How can a small helical protein grip a surface built mostly from loops, where aromatic and aliphatic side chains lie among polar groups and exposed backbone? That is the problem posed by this site on a Cyanovirin-N domain-containing protein from Claviceps. All structures and binding outcomes here come from computation, and none has been measured.

The target sequence, which may be one domain of the protein: MHALSLLAILLPLAAADTHNWCSCQSWTSGQNAKWGVNQMLSYFVCSQDFKGVAKFDVNTNRCNGLNGYKIDGDTWNGHCKAAALGYFPITMDGYMDISGTPLKVDEAVGLCR

The starting minibinder, 73 residues long: SMKEQKKQLEWAIELLRRAGSTKAADAVEALVKAADEAGLFAKEEDEEPTEEDKKKMAELKKKIQKAVRKYQQ

Computed backbone of the complex, before any changes:
């Protein structure tokens, strides 16, 4: 007789956290260290991880969803943190610039609205 | 060093794959592999690159950048 396990599965209800635009904020140690929007990190995440569904605006440093696309804030935050470990500059026309030295920051978080 | 340059190019390949840019990553990987087989990266970390090494690296990086532009469209 198999033991009948009554698993009371309490599925967590995850609220959707989607936004019209996002940026990456970063912090790096040193004199005058402070959190701030990081243009190149934001551009990298937008152009590489959201290619085709969002477009980066260099004047506002925001990755804007295209055609009603809403950016998932947790996904965006995860990409900012992953790219913080090392990313390349992005060319003016939106391509990874492999001739550049890789960049990195000590901490990153997503900022979405 | 030439070994450090190889590692940076391998990191670029990894980032392209993470972004789902598989065709671009494959093209760049093939270029790096061909350069590796031709001995471009043979010098050790504390050996100085020659002017010929630097010229060949610049030519490789131009080819890689063209491949990224072609396949990331």
């Amino acid at each position: 007789m198999h033991a009948l396990s009554l698993l009371a599965i309490l599925l967590p209800l995850a609220a959707a956290d989607t936004h019209n635009w996002c940026s990456c904020q970063s912090w790096t140690s040193g004199q005058n260290a402070k959190w701030g929007v990081n243009q190149m990190l934001s551009y990298f995440v937008c152009s590489q991880d959201f290619k085709g569904v969002a477009k980066f605006d260099v004047n506002t440093n925001r990755c804007n969803g295209l055609n009603g696309y809403k950016i998932d804030g947790d996904t965006w935050n995860g990409h900012c943190k992953a790219a913080a470990l090392g990313y390349f500059p992005i060319t003016m026309d939106g391509y990874m610039d492999i001739s550049g030295t890789p960049l990195k920051v000590d901490e990153a978080v997503g900022l979405c609205r | 060093s030439m070994k450090e340059q190889k590692k940076q190019l391998e990191w670029a390949i990894e980032l392209l794959r993470r972004a789902g840019s598989t065709k671009a990553a494959d093209a760049v990987e093939a270029l790096v592999k061909a350069a590796d087989e031709a001995g471009l990266f043979a010098k050790e970390e504390d050996e100085e690159p020659t002017e010929e090494d630097k010229k060949k690296m610049a030519e490789l990086k131009k080819k890689i950048q063209k491949a990224v532009r072609k396949y990331q469209q």

The binder meets the target with helices 1 and 3. Each round makes one or more swaps in the current lead, the best binder so far.

Are Ala12Met, Gln65Lys and Gln72His together bad news for binding? Yes, predicted binding suffers badly, and the starting design stays. In that design, binder Ala12 rests on target Phe88, Gln65 hydrogen-bonds to the backbone of target Met96 and Ile98, and Gln72 hydrogen-bonds to target Gln48. The variant cannot be placed reliably, so crowding and broken bonds are only possible explanations.

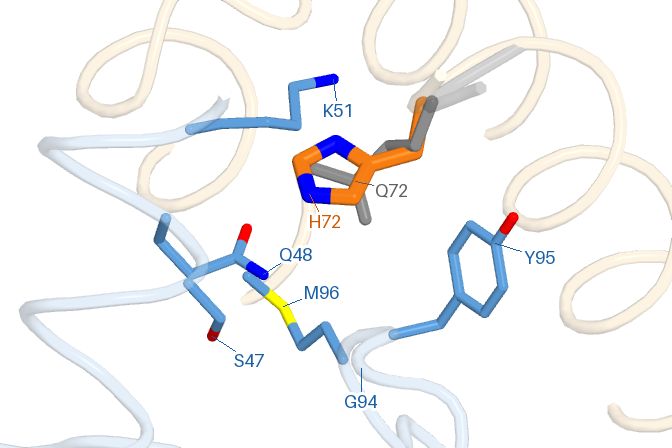
Gln72His overlaid on the earlier pose near target Gln48 and Tyr95, with the old side chain gray, the new one orange and target residues blue. Only one of the repeated predictions is pictured each time, with dashes for its possible hydrogen bonds; the description keeps to bonds found in a majority of the models.

Consider Leu9Tyr, Ala12Tyr and Gln65Phe. Do they raise, lower or preserve binding? They lower predicted binding sharply and are dropped. Binder Leu9 only grazes target Ile98, but a ring at position 12 may not fit against target Phe88, and phenylalanine at 65 has no amide to offer the target backbone. With no dependable model of the complex, the blame cannot be divided.

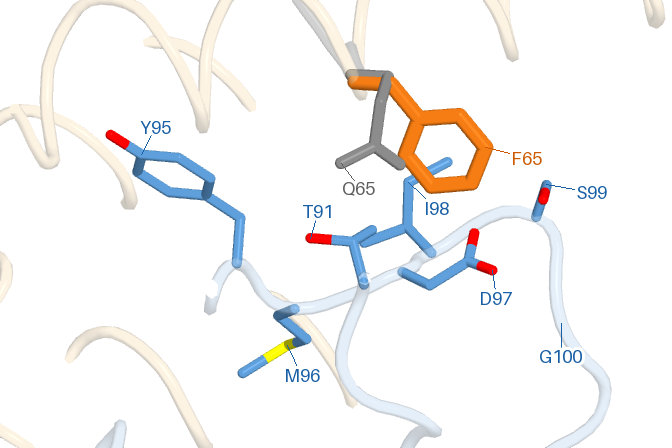
Gln65Phe overlaid on the earlier pose, beside target Met96, Asp97 and Ile98.

Should you expect Leu9Phe, Arg18Pro and Arg69Leu to leave binding intact, or change it? Expect a large change for the worse, so the current lead stands. Leucine cannot keep the salt bridge from binder Arg69 to target Asp93, and proline, lacking a backbone NH, may distort helix 1. Both are inferences, since no clear binding arrangement emerges.

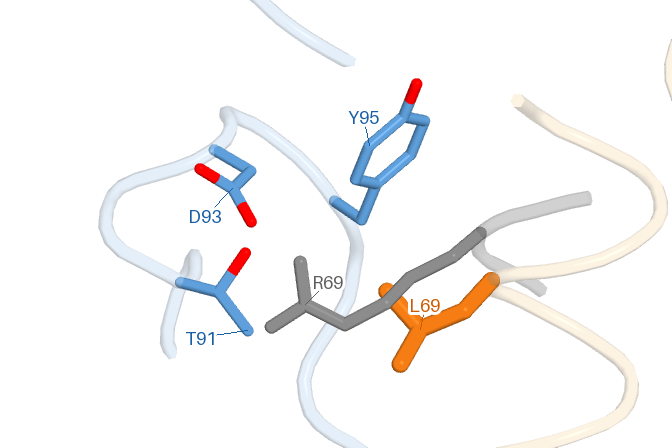
Arg69Leu with target Thr91, Asp93 and Tyr95.

Are Lys61Glu and Gln72Asn expected to increase affinity? No, a steep decrease is expected, and neither is kept. On helix 3, binder Lys61 lies against target Ile98, while Gln72 reaches target Gln48. Reversing the charge or shortening the amide's reach could each do harm, but the variant's placement is too uncertain to tell.

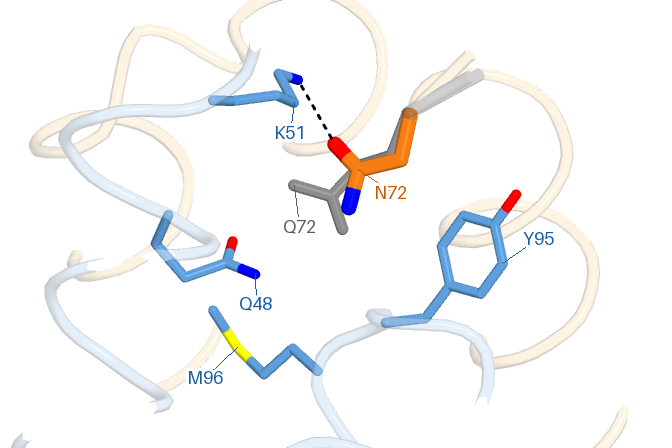
Gln72Asn with target Gln48, Lys51 and Tyr95.

If you try Leu15Ile, what outcome do you anticipate? An improvement in predicted binding, and this becomes the current lead. On helix 1, leucine touches target Phe44, Phe88 and Met96. Isoleucine, branched nearer the backbone, trades Met96 for target Gly86, Tyr87 and Pro102, and binder Gln8 gains a hydrogen bond to target Thr101. A closer fit to these loops may outweigh some packing lost elsewhere.

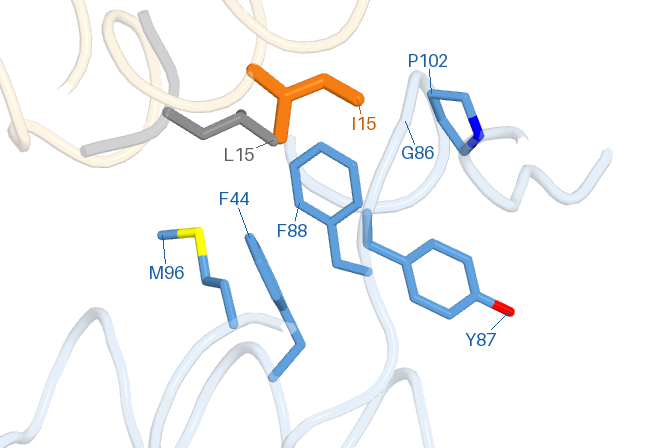
Leu15Ile among target Phe44, Gly86, Phe88 and Met96.

Can you say what Ile15Trp does to the interaction? It greatly loosens the modelled interaction, so isoleucine stays. Tryptophan keeps target Phe44 and hydrogen-bonds to the backbone of target Gly86, but leaves Phe88 and Pro102 for Ala82 and Ala83. The binder shifts, and its Gln8 loses the bond to target Thr101. The indole seems too bulky for isoleucine's seat.

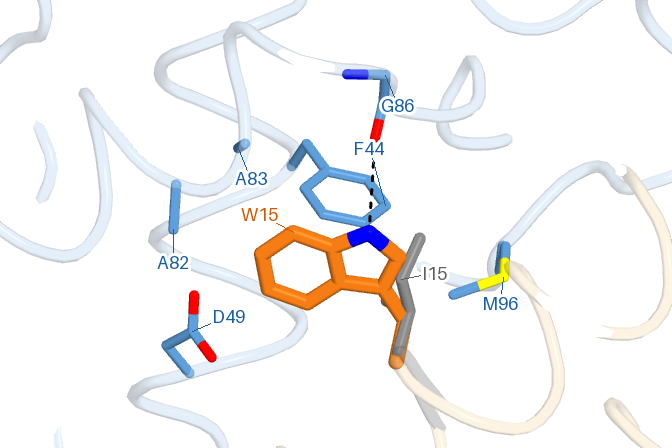
Ile15Trp near target Phe44, Ala82 and Gly86, with the old binder overlaid on the new pose.

Do Ile15Arg and Leu16Asp spell trouble for binding? Yes, predicted binding falls severely, and both are discarded. Binder Ile15 sits against target Phe44 and Phe88, and Leu16 against target Met96. No trustworthy pose results, but burying charges on this greasy patch would probably cost them their water with little in return.

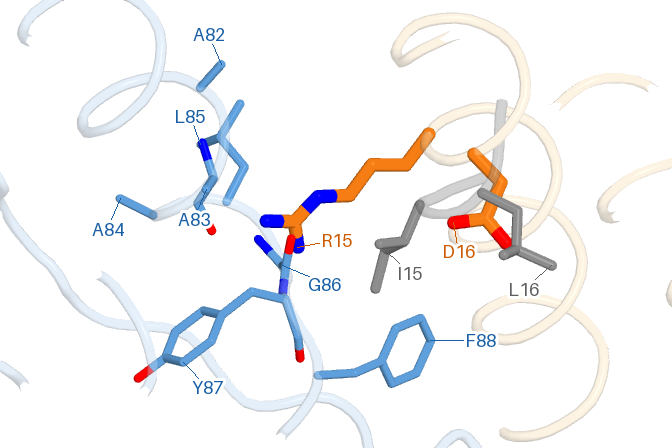
Ile15Arg and Leu16Asp overlaid on the earlier pose, by target Ala82 through Phe88.

Take Ile15Val, Arg18Ile and Ile64Val. Do they raise, lower or preserve binding? They roughly preserve predicted binding, leaving the current lead in place. Binder Val15 keeps target Phe88 but loses Phe44, Ile18 gives up arginine's hydrogen bonds to the backbone of target Ala82 and Gly86, and Val64 still meets target Ile98. New packing, such as binder Val68 against target Met96, may offset the losses.

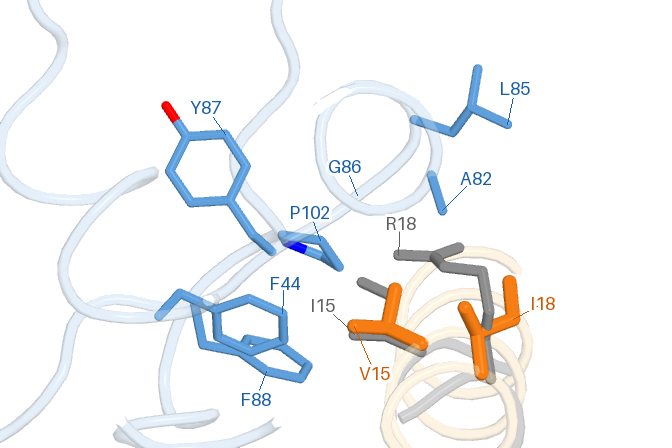
Ile15Val and Arg18Ile with target Phe44, Ala82, Gly86 and Phe88.

Should Gln8Tyr, Arg18Lys and Ile64Val leave binding intact, or change it? They change predicted binding for the better, and all are carried forward. Binder Tyr8 exchanges a hydrogen bond to target Thr101 for packing across Thr101 and Pro102. Binder Lys18 has no lasting partner, Val64 stays on target Ile98, and Ala12 now joins it there. Aromatic rings often sit well on proline, which makes Tyr8 a plausible contributor, though this round does not isolate it.

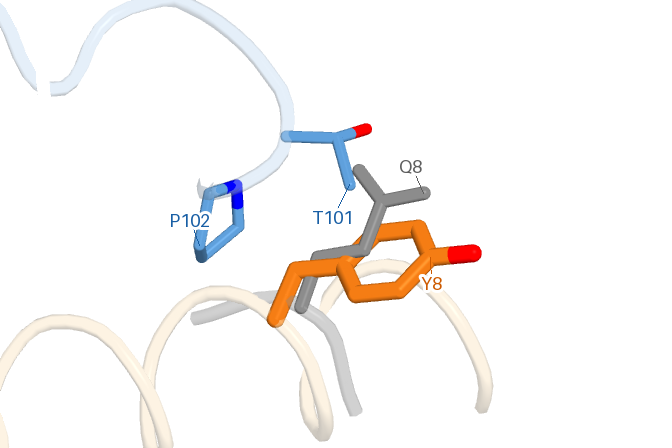
Gln8Tyr beside target Thr101 and Pro102.

Are Ile13Val and Ile15Leu expected to increase affinity? Yes, an increase is expected, and the pair enters the current lead. Binder position 13 makes no stable target contact before or after. Leu15 keeps target Phe44, Phe88 and Met96 while releasing Gly86 and Pro102, and binder Trp11 gains both contact with target Phe88 and a hydrogen bond to the Gly86 backbone. Since isoleucine beats leucine in an earlier setting, the preference at 15 apparently depends on the surrounding residues.

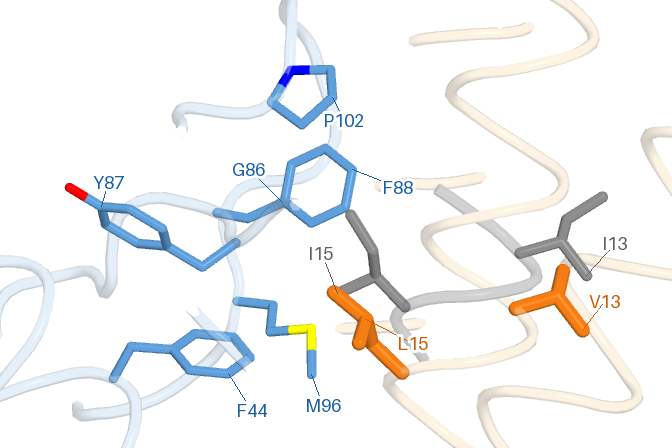
Ile15Leu and Ile13Val with target Phe44, Phe88 and Met96.

If you try Tyr8Phe, Arg69Trp and Gln72Phe, what do you anticipate? A large decline in predicted binding, so none is kept. Binder Phe8 still covers target Thr101 and Pro102, and Trp69 gives up only a glancing touch on target Tyr95. Phe72, however, loses glutamine's hydrogen bonds to target Gln48, Lys51 and Met96, making it the likeliest culprit.

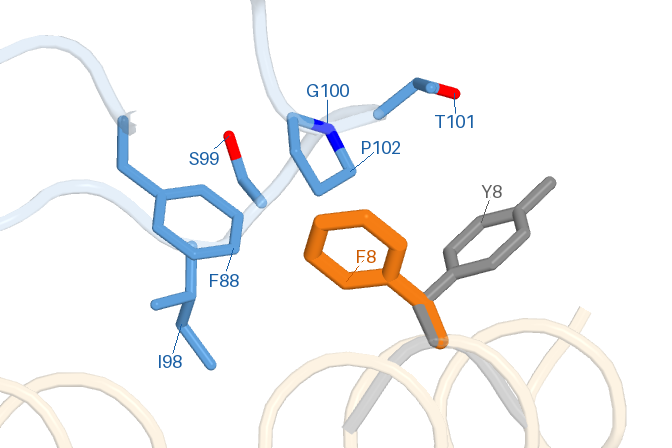
Tyr8Phe near target Phe88, Thr101 and Pro102, with the old binder overlaid on the new pose.

What does Leu15Tyr do to the interaction? It loosens the computed interaction a great deal and is rejected. Tyrosine keeps target Phe44 and finds a hydrogen bond to target Asp49, but abandons Phe88 and Met96. As with tryptophan, a new polar bond seems poor payment for lost hydrophobic fit.

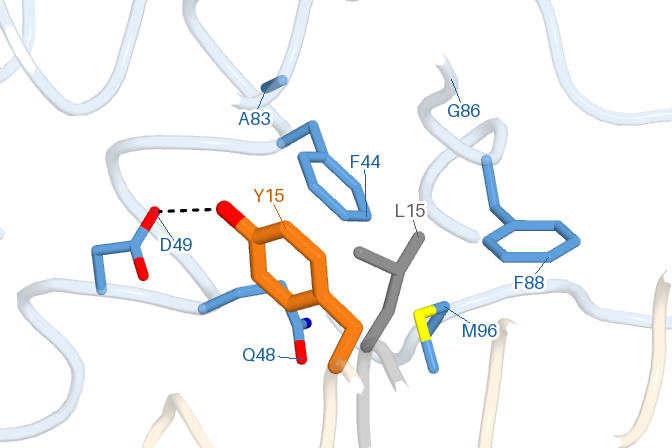
Leu15Tyr among target Phe44, Asp49, Phe88 and Met96.

Is Val68Arg bad news for binding? Yes, predicted binding suffers heavily, and valine stays. From helix 3, valine nestles against target Met96 and Ile98. Arginine leaves Ile98 and hydrogen-bonds to the Met96 backbone, while binder Gln65 and Gln72 lose their own bonds to that residue. The newcomer appears to disrupt a polar network worth more than what it adds.

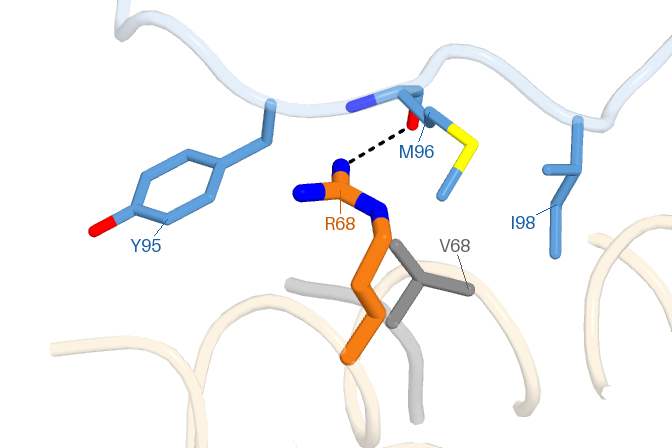
Val68Arg with target Tyr95, Met96 and Ile98.

Consider Tyr8Leu. Does it raise, lower or preserve binding? It lowers predicted binding greatly, so tyrosine remains. Leucine touches target Pro102 but no longer Thr101, and binder Ala12 and Val28 both lose target Ile98. The broad ring may help seat the binder along this whole loop.

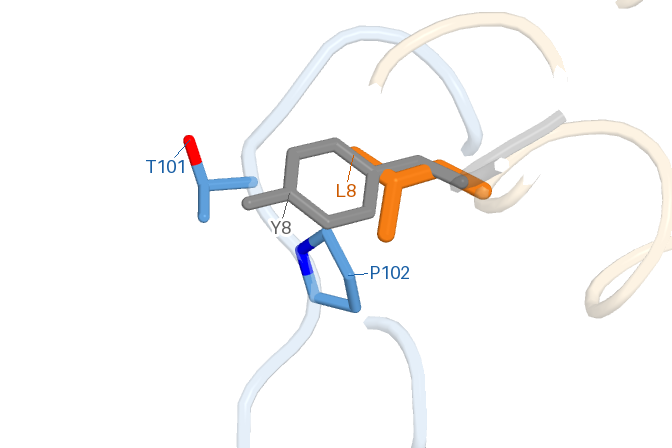
Tyr8Leu beside target Thr101 and Pro102.

Should you expect Trp11Tyr to leave binding intact, or change it? Expect it to stay about intact, and the current lead keeps tryptophan. Tyrosine reproduces the hydrogen bond to the target Gly86 backbone and the packing against target Gly86, Phe88 and Pro102. Either ring, each carrying a hydrogen-bond donor, seems to serve at this spot on helix 1.

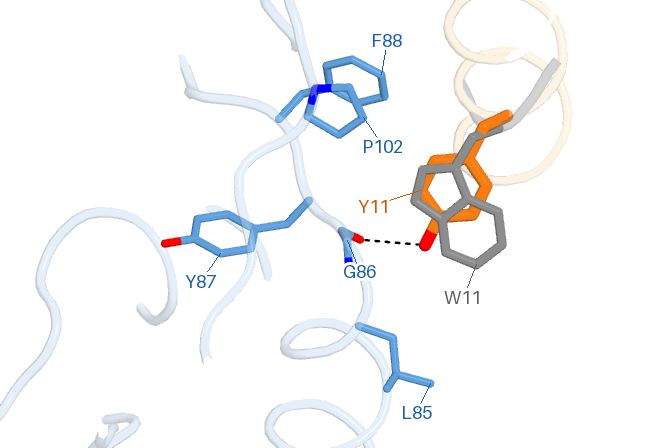
Trp11Tyr with target Gly86, Phe88 and Pro102.

Are Tyr8Ile and Arg69Lys expected to increase affinity? No, a decrease is expected, and both are dropped. Binder Ile8 holds target Pro102 and reaches Phe88 but loses Thr101, while binder Lys69 settles onto target Tyr95, which arginine only brushes. The result fits a preference for a ring at 8, although the swaps are not separated.

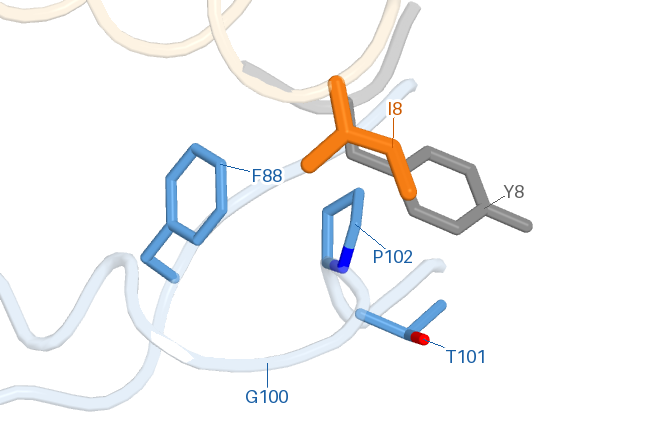
Tyr8Ile with target Phe88, Thr101 and Pro102.

If you try Leu9Tyr alone, what do you anticipate? Essentially no change in predicted binding, so leucine stays. Tyrosine makes fuller contact with target Ile98, but binder Lys61 loses its hold on target Ser99, and the effects may cancel. This hints that Ala12Tyr or Gln65Phe drives the decline in the second round, though the background differs.

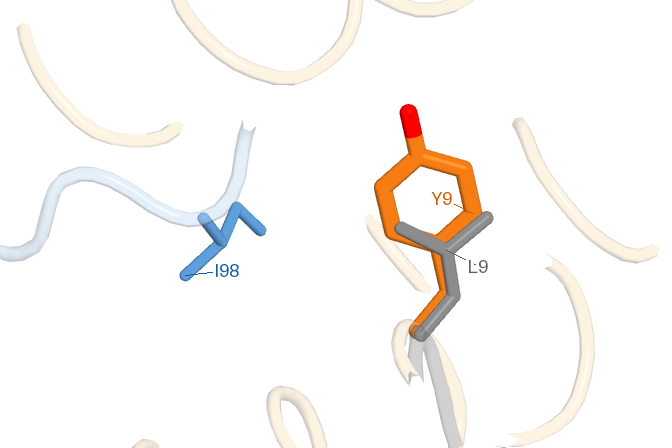
Leu9Tyr beside target Ile98.

Can you say what Ala19Leu does to the interaction? It loosens the modelled interaction and is set aside. Both side chains lean on target Gln48, but with leucine present, binder Gln72 loses its packing against target Tyr95. The extra bulk may disturb that corner, though the contacts do not fully explain the drop.

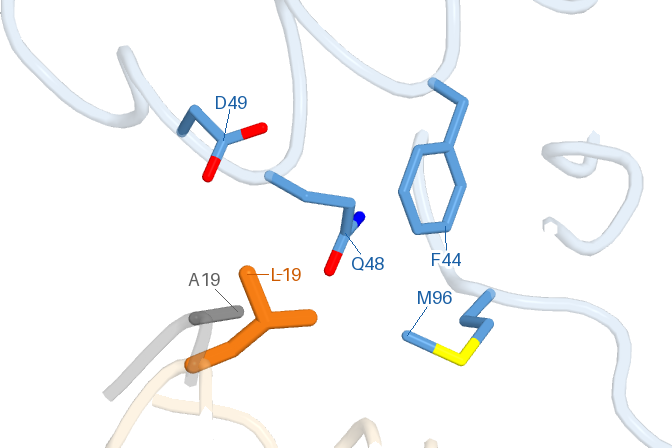
Ala19Leu with target Phe44, Gln48 and Asp49.

Are Val68Met and Gln72Leu bad news for binding? Yes, predicted binding weakens greatly, and neither is adopted. Binder Met68 retains valine's partners, target Met96 and Ile98. Leu72 keeps the backbone hydrogen bond to target Lys51 and contact with Tyr95, but cannot bond through its side chain to target Gln48 or the Met96 backbone. Suspicion again falls on losing glutamine, although position 72 is never changed alone.

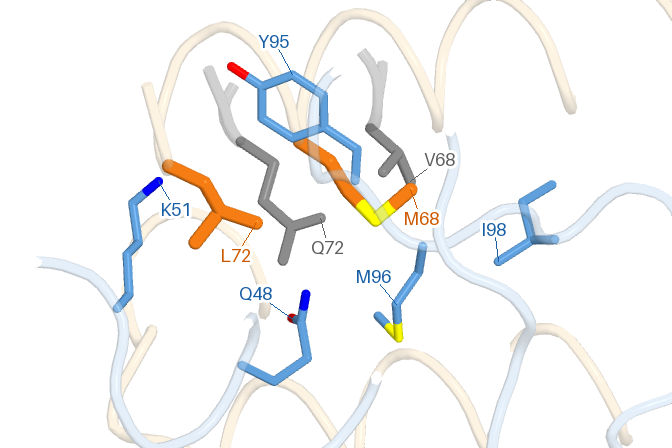
Gln72Leu and Val68Met with target Gln48, Tyr95, Met96 and Ile98.

The best design overall comes from the tenth round and is predicted to bind far better than the start. It carries Gln8Tyr, Ile13Val, Arg18Lys and Ile64Val, with position 15 back at leucine.

Its sequence: SMKEQKKYLEWAVELLRKAGSTKAADAVEALVKAADEAGLFAKEEDEEPTEEDKKKMAELKKKVQKAVRKYQQ

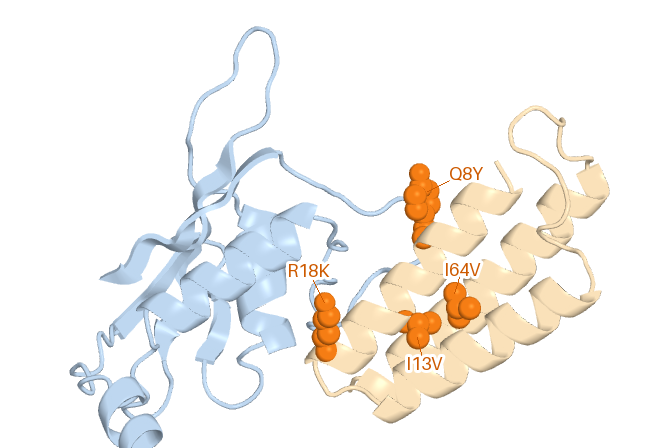
The final complex, with the target pale blue, the binder pale orange and side chains that differ from the start as orange spheres.

What, then, does this target want from a binder? On helix 1, the predictions favor a ring at position 8 over target Thr101 and Pro102, and tryptophan or tyrosine at 11 to bond with the target Gly86 backbone. They favor a medium-sized aliphatic residue at 15 against target Phe44, Phe88 and Met96, with leucine retained at 16 and small alanines at 12 and 19.

On helix 3, the favored design sets compact hydrophobic residues at 64 and 68 against target Ile98. Its glutamines at 65 and 72 bond to the target backbone around Met96, and Gln72 also reaches target Gln48, though the evidence for both comes from combined swaps. The predictions argue against large rings at 15, charges on the hydrophobic patch, an aliphatic replacement for binder Tyr8, extra bulk at 19, and any new hydrogen bond bought at the expense of those glutamine contacts.